# Fitting a helical minibinder to an ankyrin repeat protein

The starting design was a 90-residue minibinder modelled against a putative ankyrin repeat protein from *Trichomonas vaginalis*, possibly a single domain of it.

Target sequence: MDHLEVVKYLIYCGCNKNEKTDVNNSVIHWATLKGNFDVVEYLVSIRANLNDKNNDGQTPLDLAKENQNENENYRKIVNLLFKAGAR

Starting binder: SFYVQYINMDEEELKRAIKEHIDEKLAKLTENPTVGQFLIASIEFGLGFLDAAEREKDPEIKRRMMEKLPQVLRVLRDLIRDFKEAKARQ

This is the structural model for those sequences.
């Protein structure tokens, strides 16, 4: 079992199909802040809400753009979210 | 490592100890954790346990931690479900 499988397992347990607010929003912002491209990719694949705002009013895309000059993972996340239709 | 303490616990002890740890960690951040915050803390615990197992130098302790990991994950699953249910009643 690897790190991504641990995350997928627990996200699956924590995210019912119809819980579209704080649970999914918190996790995608967390994964974006960590620069975890694979986790963000998974969350996009299960149609997590990509446009919810955190307490600072930021979408996941806003957060990724803010950090994109720090390393390549954030830039990859920006491209991923943009292609998925995030604003 | 900090996580080695869990390998000798039965499932009931494990659930109580992990919940206490997560609750204590979250209490430092907020009086009223959200389901999302509890989920993130649970993920961080599971990843921390796996990281500790991968770094463990003693082959027997490493083997026991890797054998324990599925039970740790099931306990985390159950804690997440319990937390969600408790929040839904509020």
């Amino acid at each position: 079992m690897d790190h991504l499988e641990v995350v997928k397992y627990l996200i699956y347990c924590g995210c019912n199909k119809n819980e579209k607010t704080d649970v999914n929003n918190s996790v995608i912002h967390w994964a974006t802040l960590k620069g975890n491209f694979d986790v963000v990719e998974y969350l996009v694949s299960i149609r997590a809400n990509l446009n919810d705002k955190n307490n600072d009013g930021q979408t996941p895309l806003d957060l990724a753009k803010e950090n994109q000059n720090e390393n390549e993972n954030y830039r990859k996340i920006v491209n991923l979210l943009f292609k998925a239709g995030a604003r | 490592s900090f996580y080695v303490q869990y390998i000798n616990m039965d499932e009931e002890e494990l659930k109580r100890a992990i919940k206490e740890h997560i609750d204590e960690k979250l209490a430092k951040l907020t009086e009223n954790p959200t389901v999302g915050q509890f989920l993130i803390a649970s993920i961080e615990f599971g990843l921390g346990f796996l990281d500790a197992a991968e770094r463990e130098k003693d082959p027997e302790i490493k083997r026991r931690m890797m054998e324990k990991l599925p039970q740790v994950l099931r306990v985390l699953r159950d804690l997440i479900r319990d937390f969600k249910e408790a929040k839904a009643r509020q």

The binder's helices 3 and 4 lay across the target. On helix 3, Leu39, Ile40, Ile43 and Leu47 covered a largely hydrophobic patch including target Val6, Val7, Leu10, Val27 and Trp30, while Glu44 and Asp51 hydrogen-bonded to target Trp30 and His3, respectively. Helix 4 added more packing and, through Lys84, a salt bridge with target Glu19.

No experiments stand behind these structures or outcomes; all are computed predictions. Each design altered the current lead, the best binder up to that point.

## Helix 3 and the rim of the interface

Ile40→Tyr with Lys84→Glu yielded a binder predicted to grip far less firmly than the start. Tyr40 kept target Ser26 and Val27 but missed Trp30. Glu84 hydrogen-bonded to the backbone of target Asn16, but the charge reversal removed the bridge to Glu19. Either loss could have mattered.

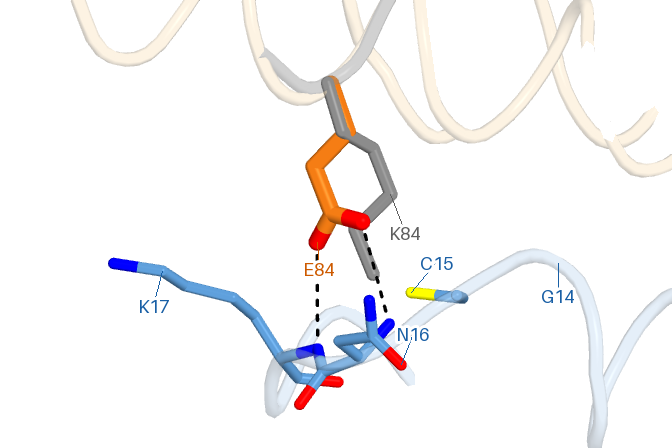
Lys84→Glu near target Gly14 and Asn16, with the old binder laid onto the new pose (old side chain gray, new orange, target residues blue). These views use one predicted model apiece and draw its polar contacts as dashes; the text goes by what most predictions agree on, which may be fewer bonds.

Gly46→Leu with Asp51→Leu likely made a far poorer binder. Leu46 reached target Val6 and Leu10, but neighbouring Leu47 lost Val6, suggesting crowding. Leu51 could not hydrogen-bond to target His3 and only grazed it.

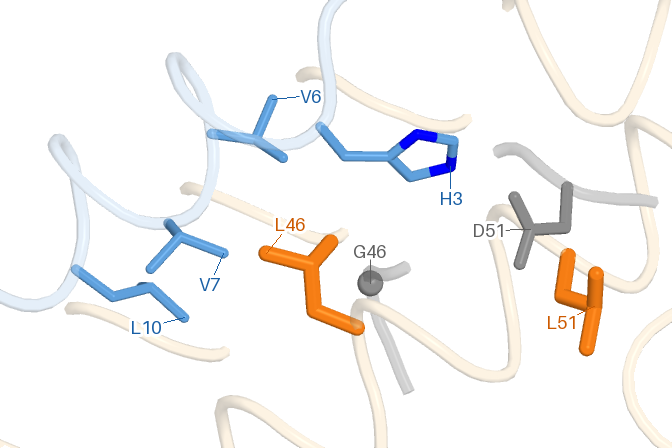
Gly46→Leu and Asp51→Leu with target His3, Val6, Val7 and Leu10.

Following Ile40→Leu alone, the binder was predicted to bind far less tightly. Leucine held only target Ser26, giving up Val27 and Trp30, and binder Ile43 and Glu44 also lost interactions with Trp30. Since the two side chains are isomers, isoleucine's branch near the backbone apparently suited this spot better.

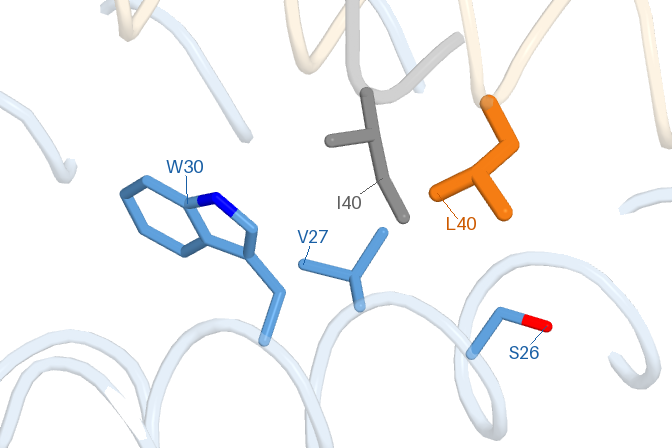
Ile40→Leu beside target Ser26, Val27 and Trp30.

With Leu39→Tyr and Asp51→Ile, the complex was likely looser. Tyr39 traded target Gly14 and Val27 for Leu10, Ile11, Cys15 and Val23. Ile51 packed against target His3 without a hydrogen bond, though binder Glu54 supplied one. Broader contact did not amount to a better fit.

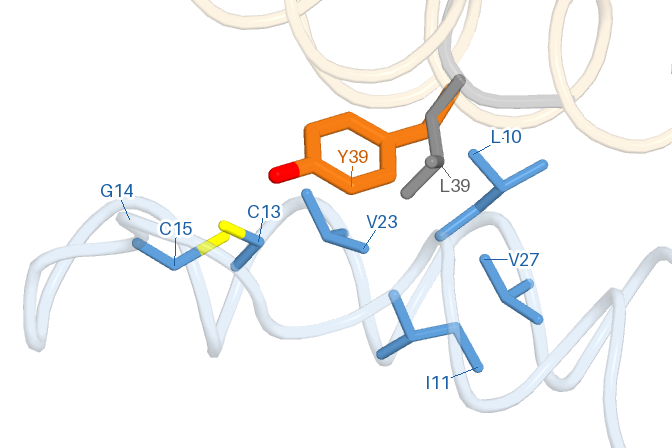
Leu39→Tyr among target Leu10, Ile11, Cys15 and Val23.

## Around target Leu10 and Trp30

Ile43→Asp with Arg77→Gln probably made a far worse binder. No reliable pose emerged. Ile43 had rested on target Leu10 and Trp30, and Arg77 on Tyr9 and Cys13. Burying a carboxylate in that oily centre is a plausible cause, though it was not tested alone.

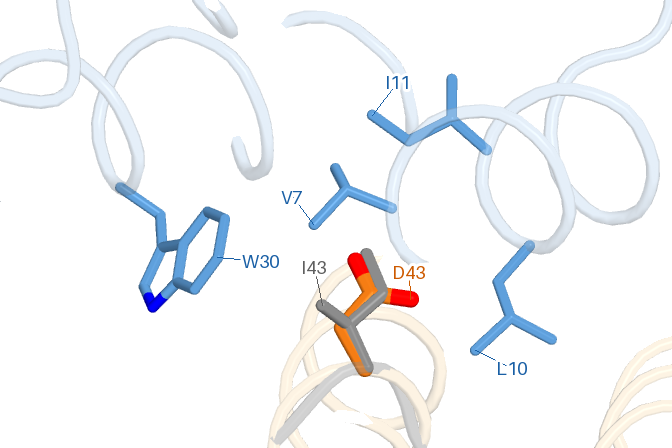
Ile43→Asp laid onto the earlier pose, near target Val7, Leu10, Ile11 and Trp30.

Ile43→Leu with Asp51→Ser gave a predicted grip about as firm as the current lead's. Leu43 retained target Leu10 and Trp30 and added Val7, while Ser51 preserved the hydrogen bond to target His3. Both jobs were still being done, but the start remained the lead.

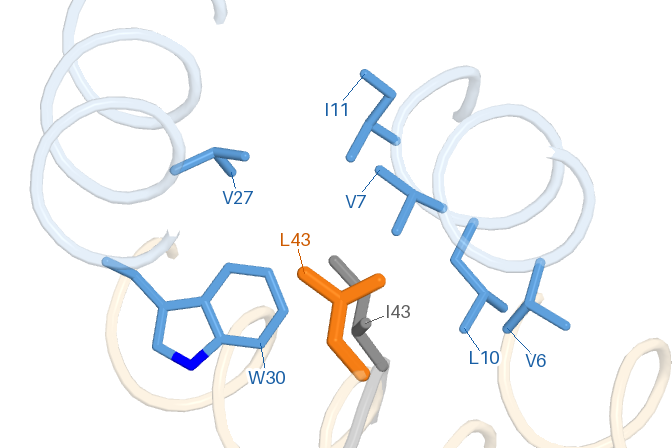
Ile43→Leu with target Val7, Leu10 and Trp30.

Glu44→Thr with Lys84→Arg likely produced a poorer binder. Arg84 maintained the links to target Glu19 and the Gly14 backbone. The shorter Thr44, however, had no lasting target contact, and binder Ile40 and Ile43 both came off Trp30. Leaving that ring uncovered may explain the decline.

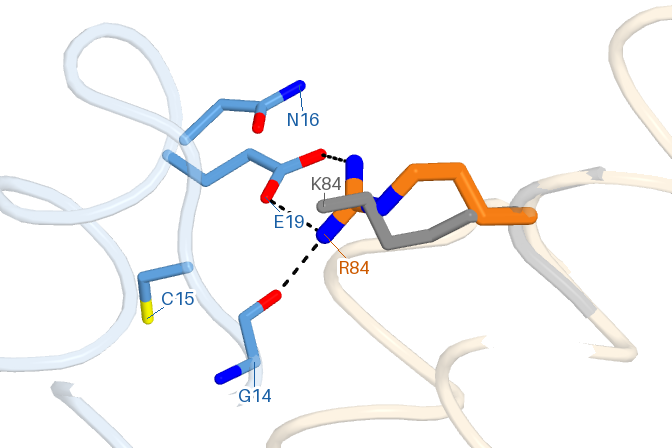
Lys84→Arg near target Gly14 and Glu19, with the old binder laid onto the new pose.

After Leu39→Gly and Leu50→Glu, predicted binding was far weaker. Glycine left no side chain to cover target Gly14 and Val27, and Glu50 replaced packing on target Asp2 and His3 with a hydrogen bond to His3. The binder shifted, pulling its Leu47 off Val6 and Val7.

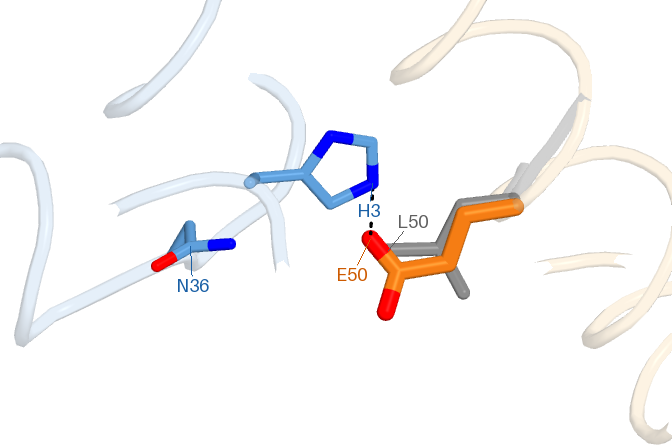
Leu50→Glu near target His3 and Asn36, with the old binder laid onto the new pose.

The complex bearing Ile43→Arg and Asp51→Gly was likely far looser. The binder could not be placed with confidence. Gly51 had no side chain to offer target His3, and as with aspartate, a charge at position 43 probably suited target Leu10 and Trp30 poorly.

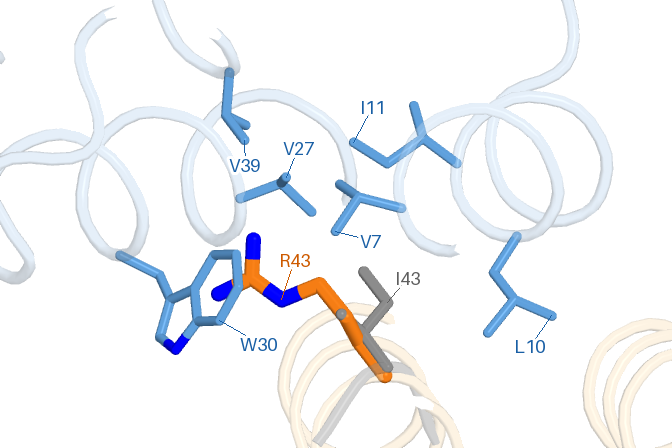
Ile43→Arg laid onto the earlier pose, near target Leu10, Val27 and Trp30.

Ile43→Phe with Lys84→Arg probably made a worse binder. Arg84 again bridged to target Glu19, and the Phe43 ring added target Val7, Ile11 and Val27. Yet binder Leu39, Leu47 and Leu50 each lost a partner, as though the ring propped the helix away. Arginine's share was not isolated.

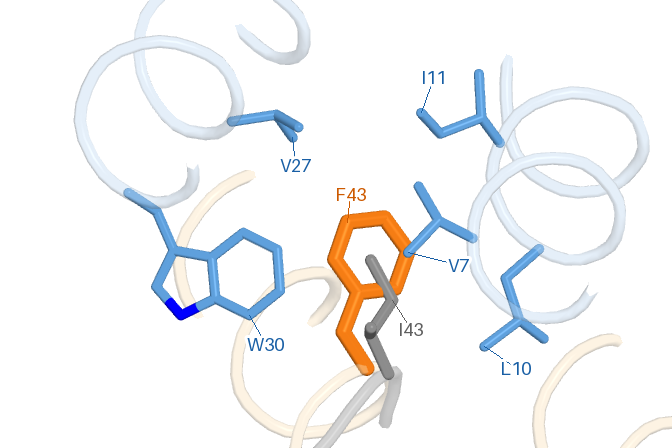
Ile43→Phe among target Val7, Leu10, Ile11, Val27 and Trp30.

Glu44→Phe yielded a binder predicted to grip more firmly, and it became the current lead. Phe44 gave up the hydrogen bond to target Trp30 but packed against both Trp30 and Ser26. Binder Ile40 and Ile43 left Trp30, with Ile40 now touching target Asp22. The aromatic ring may have supplied cover that threonine could not.

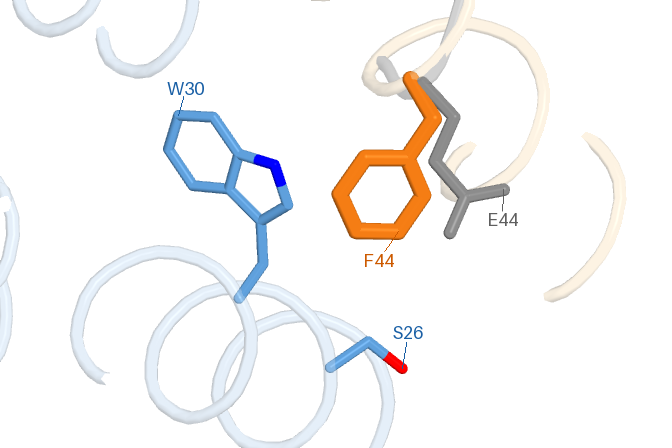
Glu44→Phe beside target Ser26 and Trp30, with the old binder laid onto the new pose.

## The target's Lys20–Asp22 loop and its surroundings

Lys25→Asn with Gln37→Asn likely gave a better binder, and both were carried forward alongside Phe44. Position 25, on helix 2, had no steady target contact before or after. Gln37 had none either, but Asn37 packed on target Thr21 and Asp22 and hydrogen-bonded to Asp22's side chain and backbone. Binder Thr30 and Thr34 also bonded to this loop. That network probably explains the gain, although the changes were never separated.

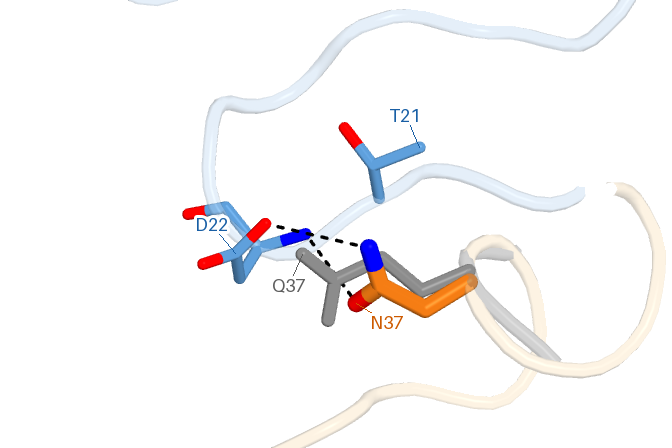
Gln37→Asn at target Thr21 and Asp22, with the old binder laid onto the new pose.

Following Ser42→Trp, the binder was expected to bind far less tightly. Like serine, tryptophan only brushed target Leu10, while binder Thr34 and Asn37 each lost an interaction with target Asp22. The bulk seems to have disturbed the loop contacts indirectly.

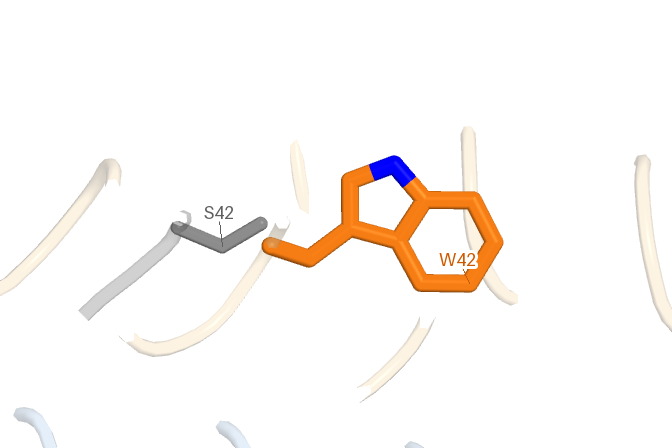
Ser42→Trp, with no target residue close enough to be drawn.

With Ile40→Pro and Asp51→Glu, the complex was likely far looser. In the current lead, Ile40 packed on target Trp30; proline merely skimmed Ser26 and Val27. Glu51 touched target His3 without hydrogen-bonding, and binder Thr30 and Thr34 lost bonds to the target loop. Proline lacks a backbone NH and may have distorted helix 3.

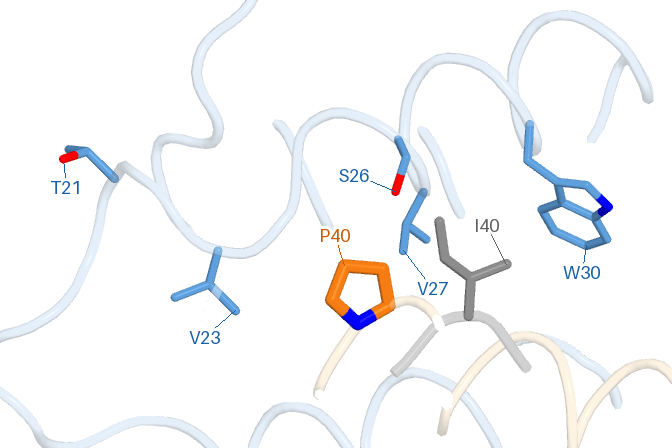
Ile40→Pro near target Ser26, Val27 and Trp30.

Asn37→Ser with Leu50→Phe probably made a far worse binder. Phe50 met target Asp2 and His3 just as leucine had. Ser37 hardly reached the target loop and lost both hydrogen bonds to Asp22, making it the likelier cause: serine is polar, but apparently too short here.

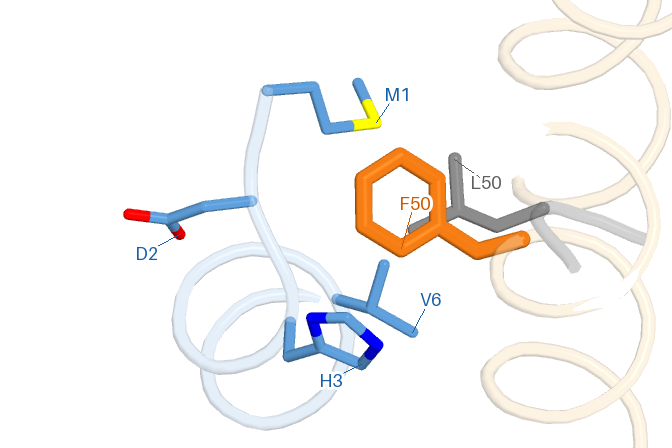
Leu50→Phe beside target Met1, Asp2, His3 and Val6.

## Along the face of helix 3

Phe44→Glu with Gly46→Ala gave a firmer predicted grip, and this design became the current lead. In the preceding lead, with the loop engaged, Phe44 had no longer held the target steadily. Restored Glu44 packed against and hydrogen-bonded to target Trp30, and added a salt bridge with Lys34. Ala46 only lightly touched target Val6 and Leu10, but may have steadied the helix. The credit cannot be divided, though the best residue at 44 seemed to depend on its surroundings.

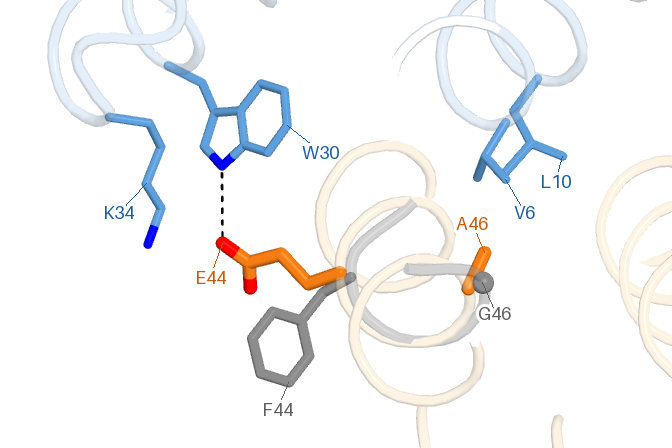
Phe44→Glu and Gly46→Ala with target Val6, Leu10, Trp30 and Lys34.

Leu39→Ile was likely on par with the current lead and was not kept. By now position 39 lay against target Asn16 and Glu19, and either side chain packed on both. Branching appeared to matter less here than it had at position 40.

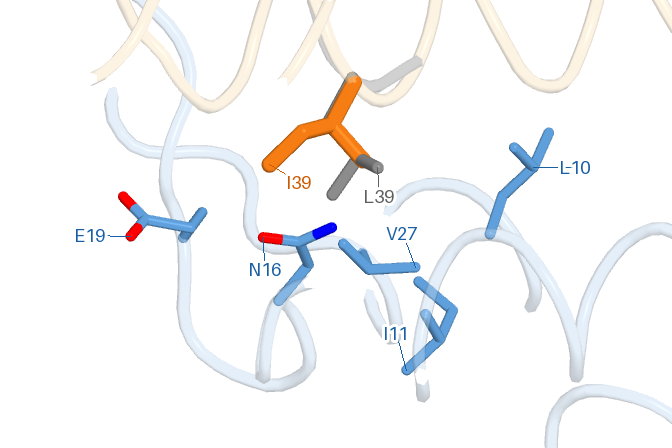
Leu39→Ile near target Asn16 and Glu19.

After Leu47→Asn and Leu50→Phe, the binder was predicted to bind less tightly. Phe50 added target Met1, but Asn47 kept only His3, abandoning Val6 and Val7. A polar amide is probably a poor partner for those valines.

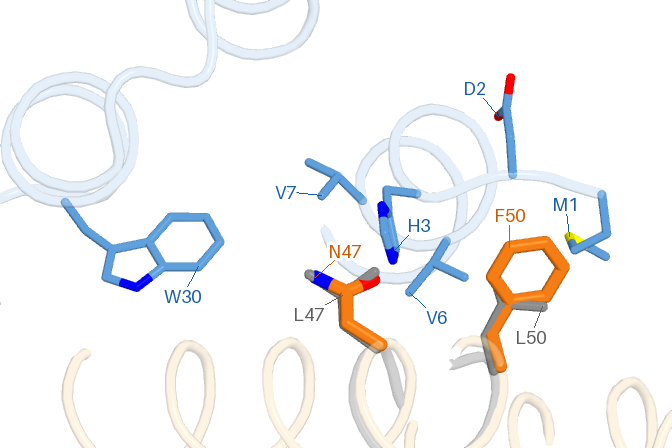
Leu47→Asn and Leu50→Phe with target Met1, Asp2, His3, Val6 and Val7.

The complex bearing Leu39→Pro and Leu50→Val was likely far looser. Pro39 exchanged target Asn16 for Cys15, and the smaller Val50 lost target Asp2. Binder Thr30 and Thr34 again lost bonds to the target loop, echoing the earlier proline and suggesting that this end of helix 3 needed its regular shape.

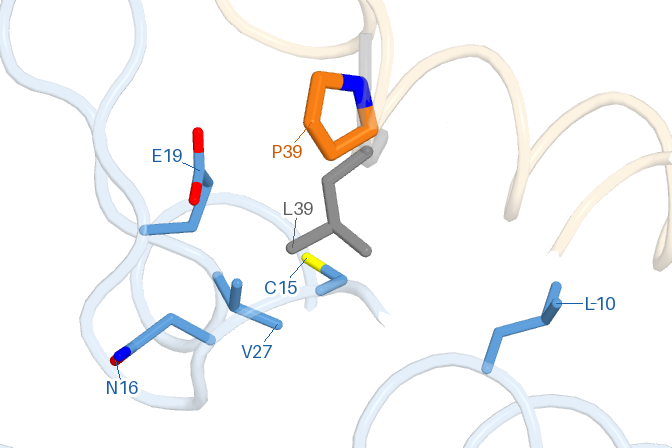
Leu39→Pro near target Cys15, Asn16 and Glu19.

## The complete interface

The best design overall came from Phe44→Glu with Gly46→Ala. With position 44 back where it began, it differed from the start only by Lys25→Asn, Gln37→Asn and Gly46→Ala. It was predicted to bind far better, with a confidently modelled interface.

Final binder: SFYVQYINMDEEELKRAIKEHIDENLAKLTENPTVGNFLIASIEFALGFLDAAEREKDPEIKRRMMEKLPQVLRVLRDLIRDFKEAKARQ

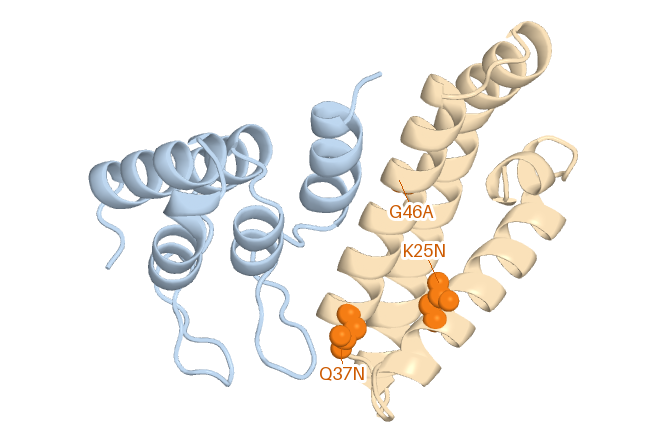
The final complex, with the target pale blue, the binder pale orange and side chains that differ from the start as orange spheres.

## What this target wants

The predictions favored a hydrophobic centre of moderately sized side chains: isoleucine at binder position 40 against target Trp30, isoleucine or leucine at 43 over Leu10 and Trp30, and leucine at 47 over Val6 and Val7. Leucine or isoleucine served at 39, and leucine at 50. On helix 4, binder Leu69, Leu73, Leu76 and Ile80 completed the packing, though they were never varied.

Around that centre, the models preferred well-placed polar groups. Binder Asn37, helped by Thr30 and Thr34, held the target's Lys20–Asp22 loop. With that loop engaged, Glu44 paired with target Trp30 and Lys34. Aspartate or serine at 51 hydrogen-bonded to target His3, and Lys84 met target Glu19.

The predictions argued against leucine at 40 and tryptophan at 42, each tested alone. With less certainty, because the changes came in pairs, they also disfavored charge or an aromatic ring at 43, a polar residue at 47, a large one at 46, a shorter one at 37, an acid at 84, and proline at 39 or 40.